The target is the lysozyme inhibitor LprI-like N-terminal domain-containing protein from Thiothrix.

Target sequence: MHQYFAPVAAAMLLATSAQARDAMNTIDLNTESCLSTNQSTAGMLECFTHAEQEWDTELNRVYKALQSKLKPAGQDALKQAQRAWIAHRDKEFELINAVHAQLDGTMWIAVMANKRADVVKGRAMALQAYFDLLTEGEPS

Starting minibinder sequence: DDEPFTIEEFERQMAAYLAKMRELAEESSPEDAEAIEALVADNLKDFLRLYRAFLARQEKEERKKQ

This is the structural model for those sequences.
Amino acid sequence: MHQYFAPVAAAMLLATSAQARDAMNTIDLNTESCLSTNQSTAGMLECFTHAEQEWDTELNRVYKALQSKLKPAGQDALKQAQRAWIAHRDKEFELINAVHAQLDGTMWIAVMANKRADVVKGRAMALQAYFDLLTEGEPS
Amino acid sequence: DDEPFTIEEFERQMAAYLAKMRELAEESSPEDAEAIEALVADNLKDFLRLYRAFLARQEKEERKKQ
Repeated sequence: MHQYFAPVAAAMLLATSAQARDAMNTIDLNTESCLSTNQSTAGMLECFTHAEQEWDTELNRVYKALQSKLKPAGQDALKQAQRAWIAHRDKEFELINAVHAQLDGTMWIAVMANKRADVVKGRAMALQAYFDLLTEGEPS
Repeated sequence: DDEPFTIEEFERQMAAYLAKMRELAEESSPEDAEAIEALVADNLKDFLRLYRAFLARQEKEERKKQ
């Protein structure tokens, strides 16, 4: 009956993972809800632009969370990696914009915006994976 | 100009893209054709995301008419 140490620790770890998954799932659900009611070119562009902003907010939260779990050398490595990623993101956005400006059909404007949002989402997920590794098995 | 996309317009643009990419892959080396197929798969993911949103809206509007 009293297996509180093992089941509680497993439940707390799963709840932590579920909390992170729920936050990221909420962003995706917000985007899908926006798209279901905003299906013009401008409307879809706004949905994905908002999604990019939500993922940027999530990325900043995860960055701080991961930073708090790293030793000073790891904190410096994270800072340098993030600065390099920001430079890469900006160039990736330039490429995305340039490619899609040459495509026929206004649907590509929405695809472009989704690809930009996905760039930020991918980074947030990568940092979350590192955070999850460092907090695996930790008590709450 | 800012009219909602019809499902027919999504299908037309998706079909045009696939036809163009098929022609390009047929004219390419096997290595380049593989890269083209990966690009197509990525763009289809985005098209299908938009298509699902249209289907969800259409379903929602049909339920309101009950």

All structures and outcomes described here are computed predictions that have not been verified by measurement.

## Step 1: F5→M

F5→M appears inconsequential for predicted binding. The starting design has no reliable placement on the target, so the contacts of F5, in the binder's N-terminal loop, are unknown. M5 forms a backbone-to-backbone hydrogen bond with target Q39 and rests against target T106 and M107. These contacts bring no clear gain, and the starting design remains the parent sequence, on which the next change is made.

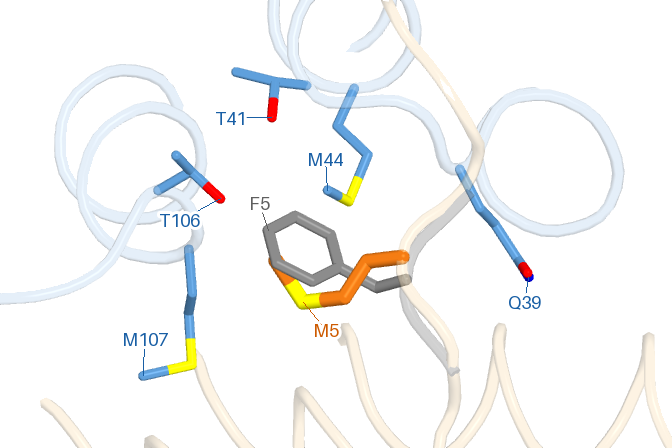
F5→M with target Q39, T41, M44, T106 and M107, showing the old side chain in gray, the new one in orange and the target residues in blue. These views use one predicted model apiece and draw its polar contacts as dashes; the description keeps to bonds found in a majority of the models.

## Step 2: F5→M and N43→H

In our computational screen, F5→M with N43→H is predicted to strengthen binding. M5 makes the same contacts as in step 1, while H43, in binder helix 2, hydrogen-bonds to target H100 and lies against target K115. Because F5→M alone has little effect, the gain probably comes from H43, alone or in concert with M5. Its imidazole ring offers both a polar partner and a flat surface for packing. Both changes enter the parent sequence.

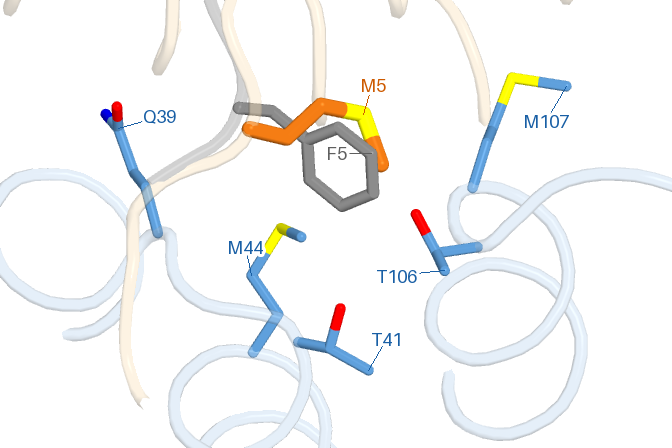
F5→M, one of this step's changes, with target Q39, T41, M44, T106 and M107.

## Step 3: Q13→I

The takeaway for Q13→I is that predicted binding deteriorates. Q13, in binder helix 1, sits against target G105 and M107 and hydrogen-bonds to the M107 backbone. With isoleucine, the binder can no longer be placed reliably. A hydrocarbon side chain cannot supply that hydrogen bond, which may help to position the helix. Q13 is retained.

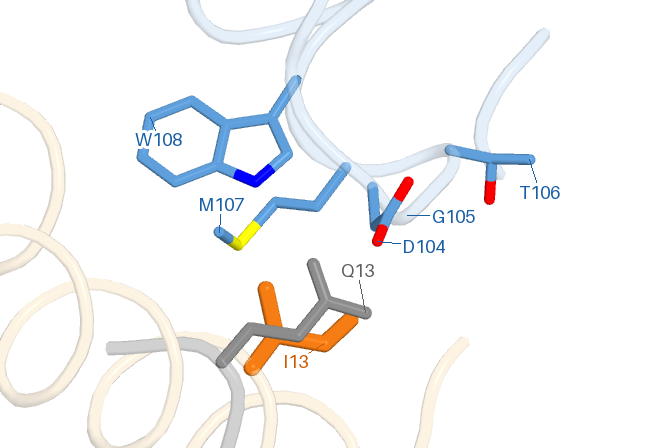
Q13→I beside target D104, G105, T106, M107 and W108.

## Step 4: D1→N

With D1→N, the modelled association of this binder with the target seems to improve. Neither residue makes a persistent target contact from the binder's N-terminus, and elsewhere binder F54 loses contact with target M44. The change removes a negative charge, but the contacts do not explain the gain. N1 is carried forward.

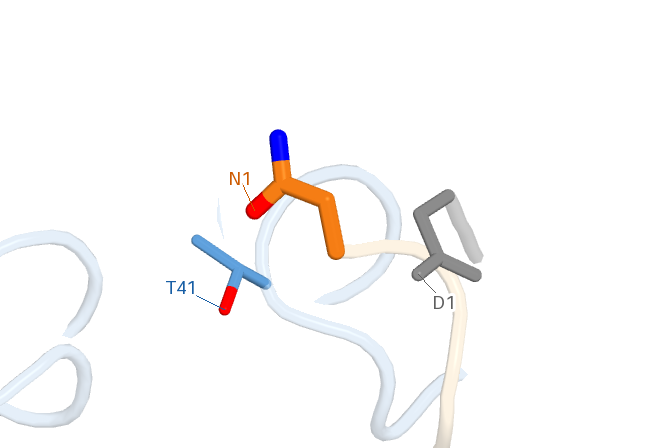
D1→N shown with target T41.

## Step 5: Q13→W and F47→L

Together, Q13→W and F47→L appear strongly detrimental to predicted binding. W13 lies against target M107 and W108 but lacks the hydrogen bonds that Q13 now makes to the backbone of target T106 and M107. In binder helix 2, F47 covers target M107, W108 and V111, whereas L47 only grazes V111. Binder M5 also loses its hydrogen bond to target Q39 and its contact with T106, although binder L50 reaches target L35.

Lost polar anchoring and reduced hydrophobic packing are both plausible causes, and this step cannot separate them. Neither change is kept.

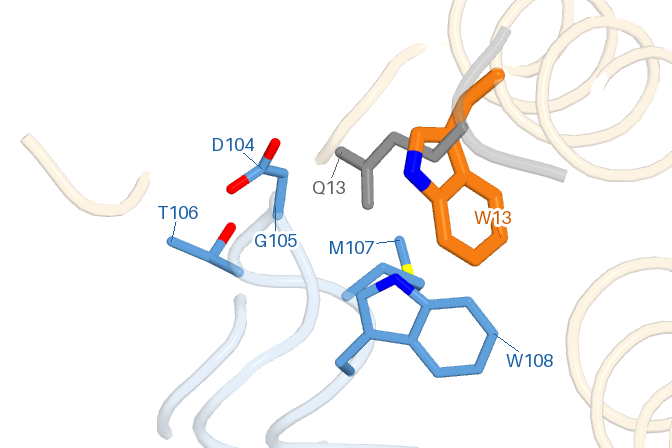
Q13→W beside target D104, G105, T106, M107 and W108.

## Step 6: A53→G

In our screen, A53→G is predicted to strengthen binding. A53, in binder helix 2, touches target L35 and hydrogen-bonds through its backbone to target Q39. Glycine keeps the hydrogen bond and gives up the L35 contact. Although glycine usually destabilizes a helix, removing the methyl group may let this one sit more comfortably against the target. G53 joins the parent sequence.

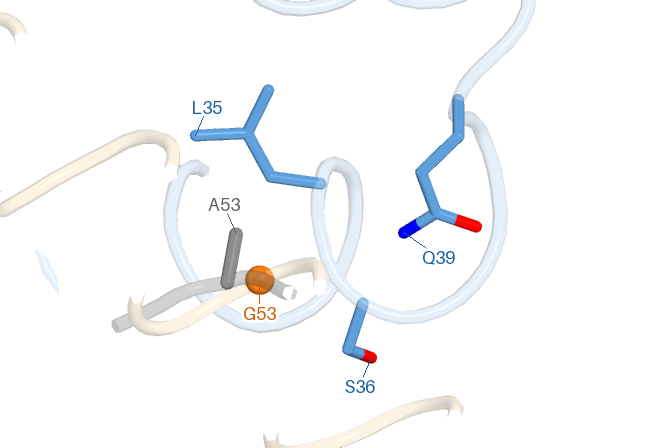
A53→G with target L35, S36 and Q39.

## Step 7: F10→L

For F10→L, the takeaway is that computed binding improves. Both side chains contact target M107 from binder helix 1. With leucine, binder M14 also reaches M107, and binder F54 regains target M44. Binder R49 is no longer near the like charge of target K121, while binder D2 loses contact with target S40 and T41. The smaller hydrophobic side chain may allow a better fit around M107. L10 is kept.

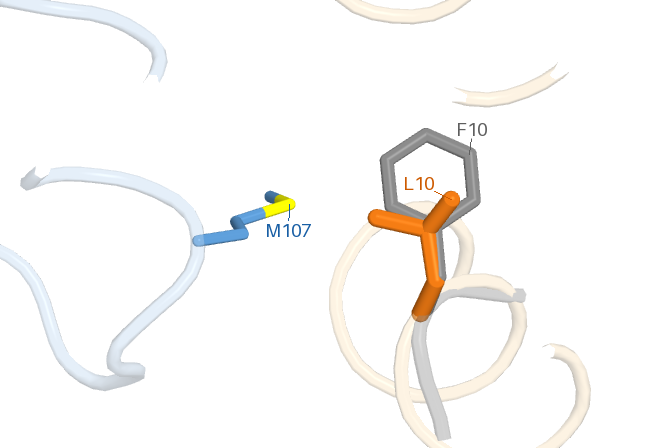
F10→L next to target M107.

## Step 8: F54→H

With F54→H, the predicted association seems to deteriorate. F54, in binder helix 2, rests on target Q39 and M44, whereas H54 retains only Q39. Binder L50 picks up M44, but binder F47 loses target M107 and W108, and binder H43 loses target K115. The smaller, more polar ring is probably a poorer partner for the nonpolar methionine. The parent sequence keeps F54.

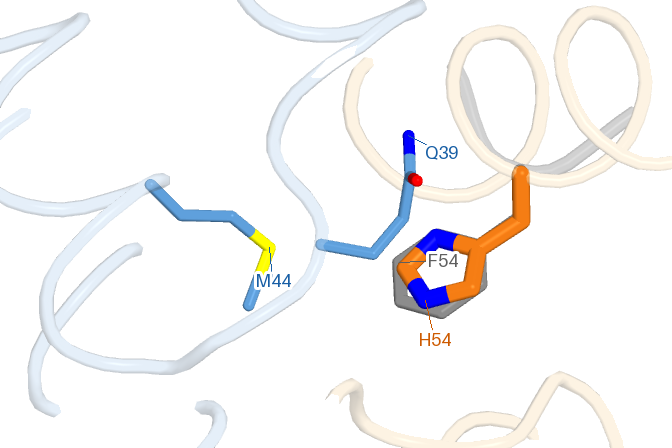
F54→H with target Q39 and M44.

## Step 9: D46→S and R52→K

The pair D46→S and R52→K, both in binder helix 2, appears inconsequential for predicted binding. S46 preserves the contact with target V111 and the hydrogen bond to target N114. It gives up a salt bridge to target K115 but also removes a negative charge near target D118, and these effects may offset each other.

K52 only brushes target E32, with which R52 forms a salt bridge. Binder H43 loses target K115, and binder R49 loses target L35 and F48. The contacts do not show why these losses cost so little. The parent sequence is unchanged.

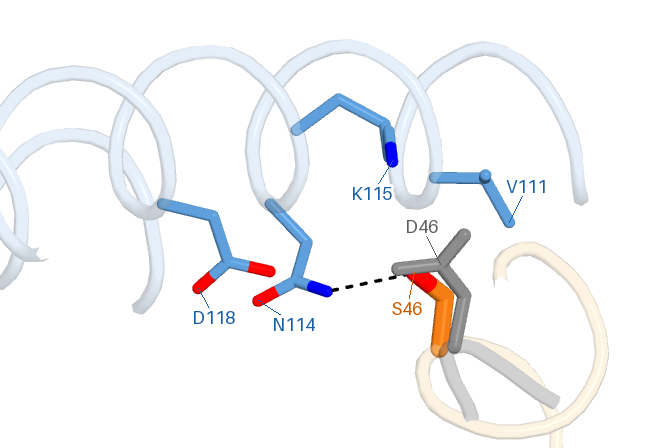
D46→S among target V111, N114, K115 and D118.

## Step 10: D46→F and R52→Q

In our screen, D46→F with R52→Q is predicted to weaken binding greatly, and the binder no longer adopts a dependable position. Neither new side chain can form the salt bridges that D46 makes with target K115 and R52 with target E32. Since step 9 tolerates the loss of those bridges, a bulky phenyl ring at a largely polar site is a reasonable suspect, though it is not tested alone. Both changes are discarded.

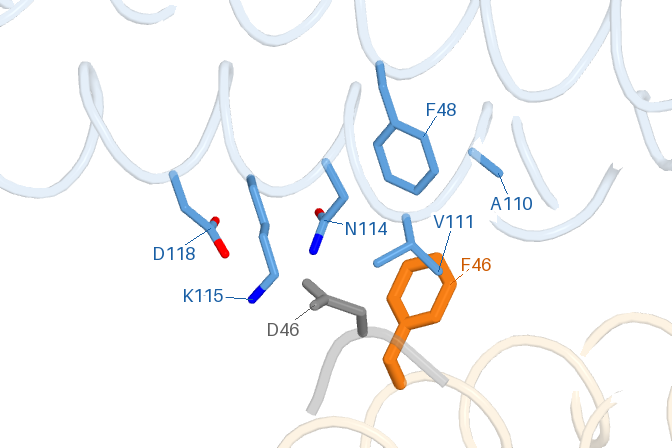
D46→F with target F48, A110, V111, N114, K115 and D118.

## Step 11: E3→R and M14→F

The takeaway for E3→R with M14→F is that predicted binding improves. In the binder's N-terminal loop, E3 skims target S40, and R3 makes similarly faint contact with S40 and T41. In helix 1, F14 keeps the contact that M14 has with target M107 and extends to target W108. Meanwhile, binder F47 loses target W108 and V111, and binder H43 loses target K115.

Aromatic packing against W108 could account for the gain, but the charge reversal at position 3 may also contribute. Both changes enter the parent sequence.

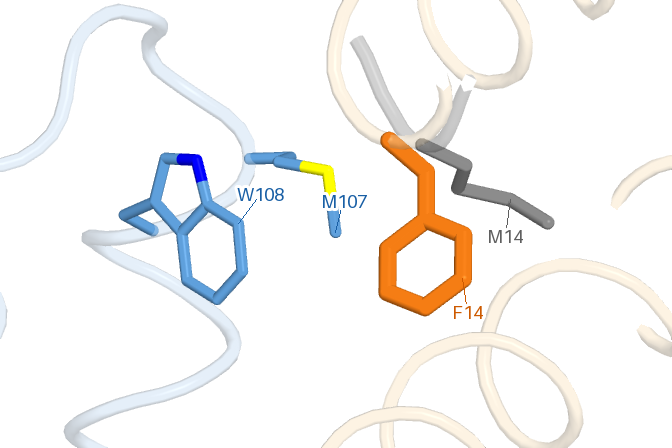
M14→F beside target M107 and W108.

## Step 12: F47→L

With F47→L, the modelled association seems to deteriorate sharply. F47 presses against target M107, which leucine scarcely reaches. Made alone here, the change suggests that this helix 2 position needs the reach or flat face of the ring, and that it may have contributed to the decline in step 5. F47 stays.

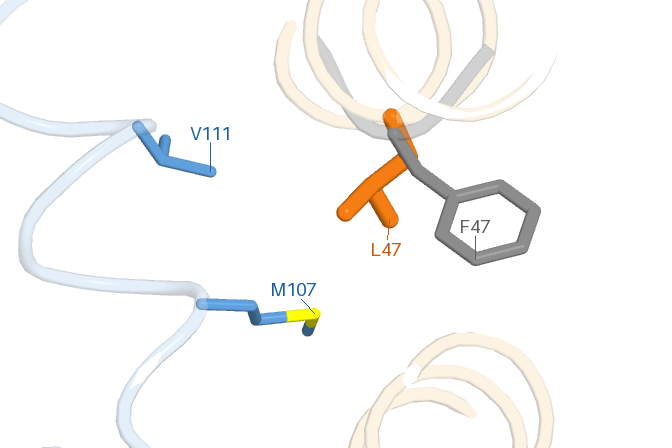
F47→L with target M107 and V111.

## Step 13: S28→A

S28→A appears inconsequential for computed binding. The position lies in a binder loop, where neither serine nor alanine has lasting contact with the target, consistent with the lack of effect. The parent sequence keeps S28.

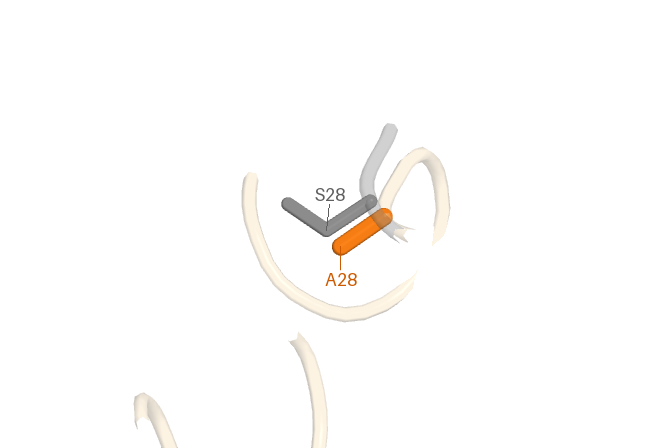
S28→A, with no target residue near enough to be drawn.

## Step 14: D46→S and R57→G

In our screen, D46→S with R57→G is predicted to weaken binding. S46 again holds target V111 and N114 without the salt bridge to K115. Further along helix 2, R57 lies against target Q39, whereas G57 makes only marginal contact with target S36 and Q39. Binder R49 trades target T31 and E32 for a salt bridge with target D118, close to the like charge of K121. Binder F14 loses target W108, and binder L50 gains target L35.

The tolerance of S46 in step 9 points toward R57→G as the cause, but the parent sequence and accompanying change differ, so this is uncertain. Neither change is kept.

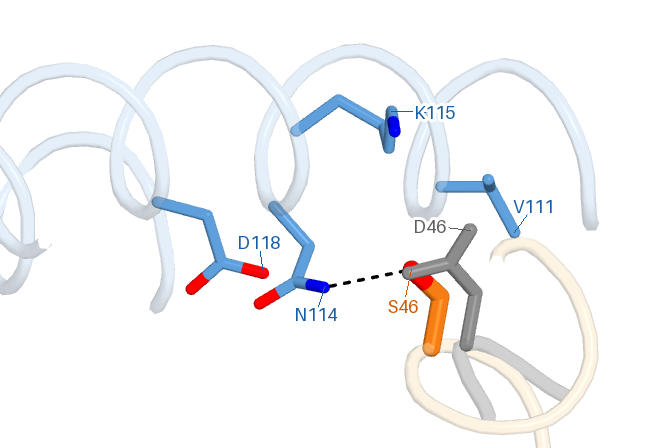
D46→S, one of this step's changes, with target V111, N114, K115 and D118.

## Step 15: E37→R

For E37→R, the takeaway is that predicted binding holds steady. Neither side chain engages the target consistently from this part of binder helix 2, which probably explains why even a charge reversal matters little. E37 is retained.

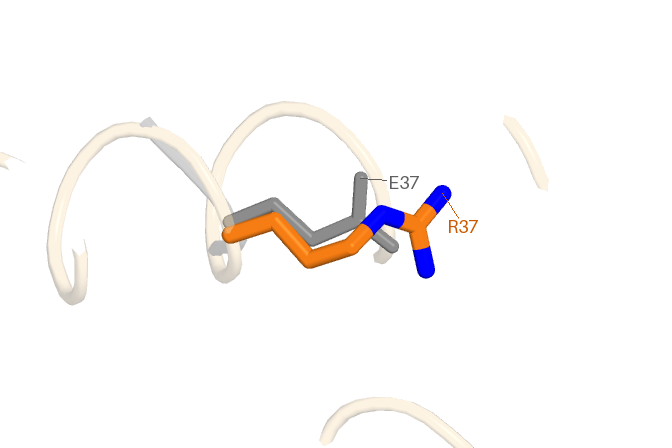
E37→R, with no target residue close enough to appear.

## Step 16: G53→N

With G53→N, the predicted association seems to deteriorate. N53 keeps the backbone hydrogen bond to target Q39, adds a hydrogen bond to target E32 and touches target L35 and S36. However, binder R49 loses its salt bridge to target D28 and its contact with T31, and binder M5 loses target T106. As glycine is favored over both alanine and asparagine, a side chain here may gain local contacts at the expense of the overall fit. G53 stays.

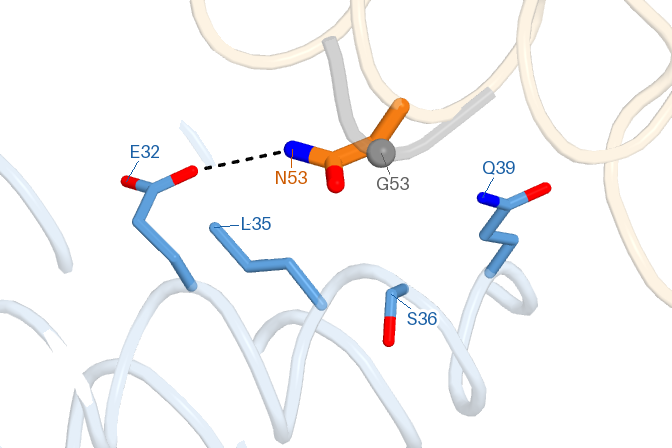
G53→N with target E32, L35, S36 and Q39.

## Final design

The best design carries D1→N, E3→R, F5→M, F10→L, M14→F, N43→H and A53→G. It is predicted to bind far better than the starting design, and its interface is modelled with confidence.

Final sequence: NDRPMTIEELERQFAAYLAKMRELAEESSPEDAEAIEALVADHLKDFLRLYRGFLARQEKEERKKQ

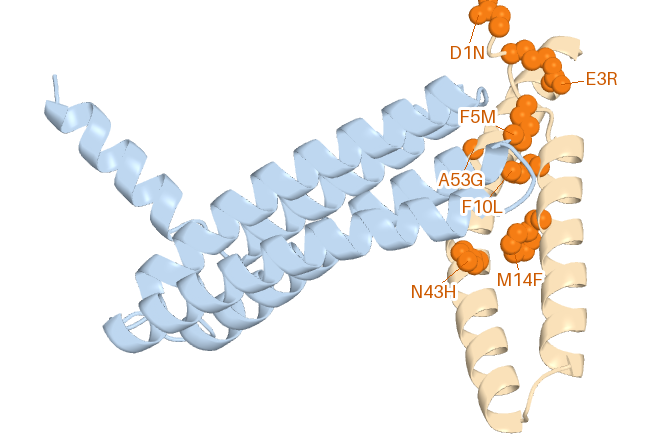
The final complex, with the target in pale blue, the binder in pale orange and the side chains that differ from the start as orange spheres.

## What this target wants from a binder

The predictions favor hydrophobic coverage of target M107 and W108. Binder M5, L10, F14 and F47 surround M107, while binder F14, Y17 and H43 meet W108. The preferred size depends on position, with leucine favored over phenylalanine at 10 and the reverse strongly favored at 47. Near target M44, phenylalanine is preferred to histidine at binder position 54.

They also favor polar anchors beside this patch: binder Q13 for the backbone of target T106 and M107, and binder H43 for target H100. Along helix 2, binder R49 pairs with target D28 and E32, while binder G53 and R57 meet target Q39. The salt bridges of binder D46 and R52 seem less essential, since serine and lysine are tolerated there together.

The predictions argue against replacing binder Q13 with a nonpolar residue, shrinking F47, making position 54 polar or adding a side chain at 53. More tentatively, because the changes come in pairs, they disfavor a bulky aromatic residue at 46 and glycine at 57.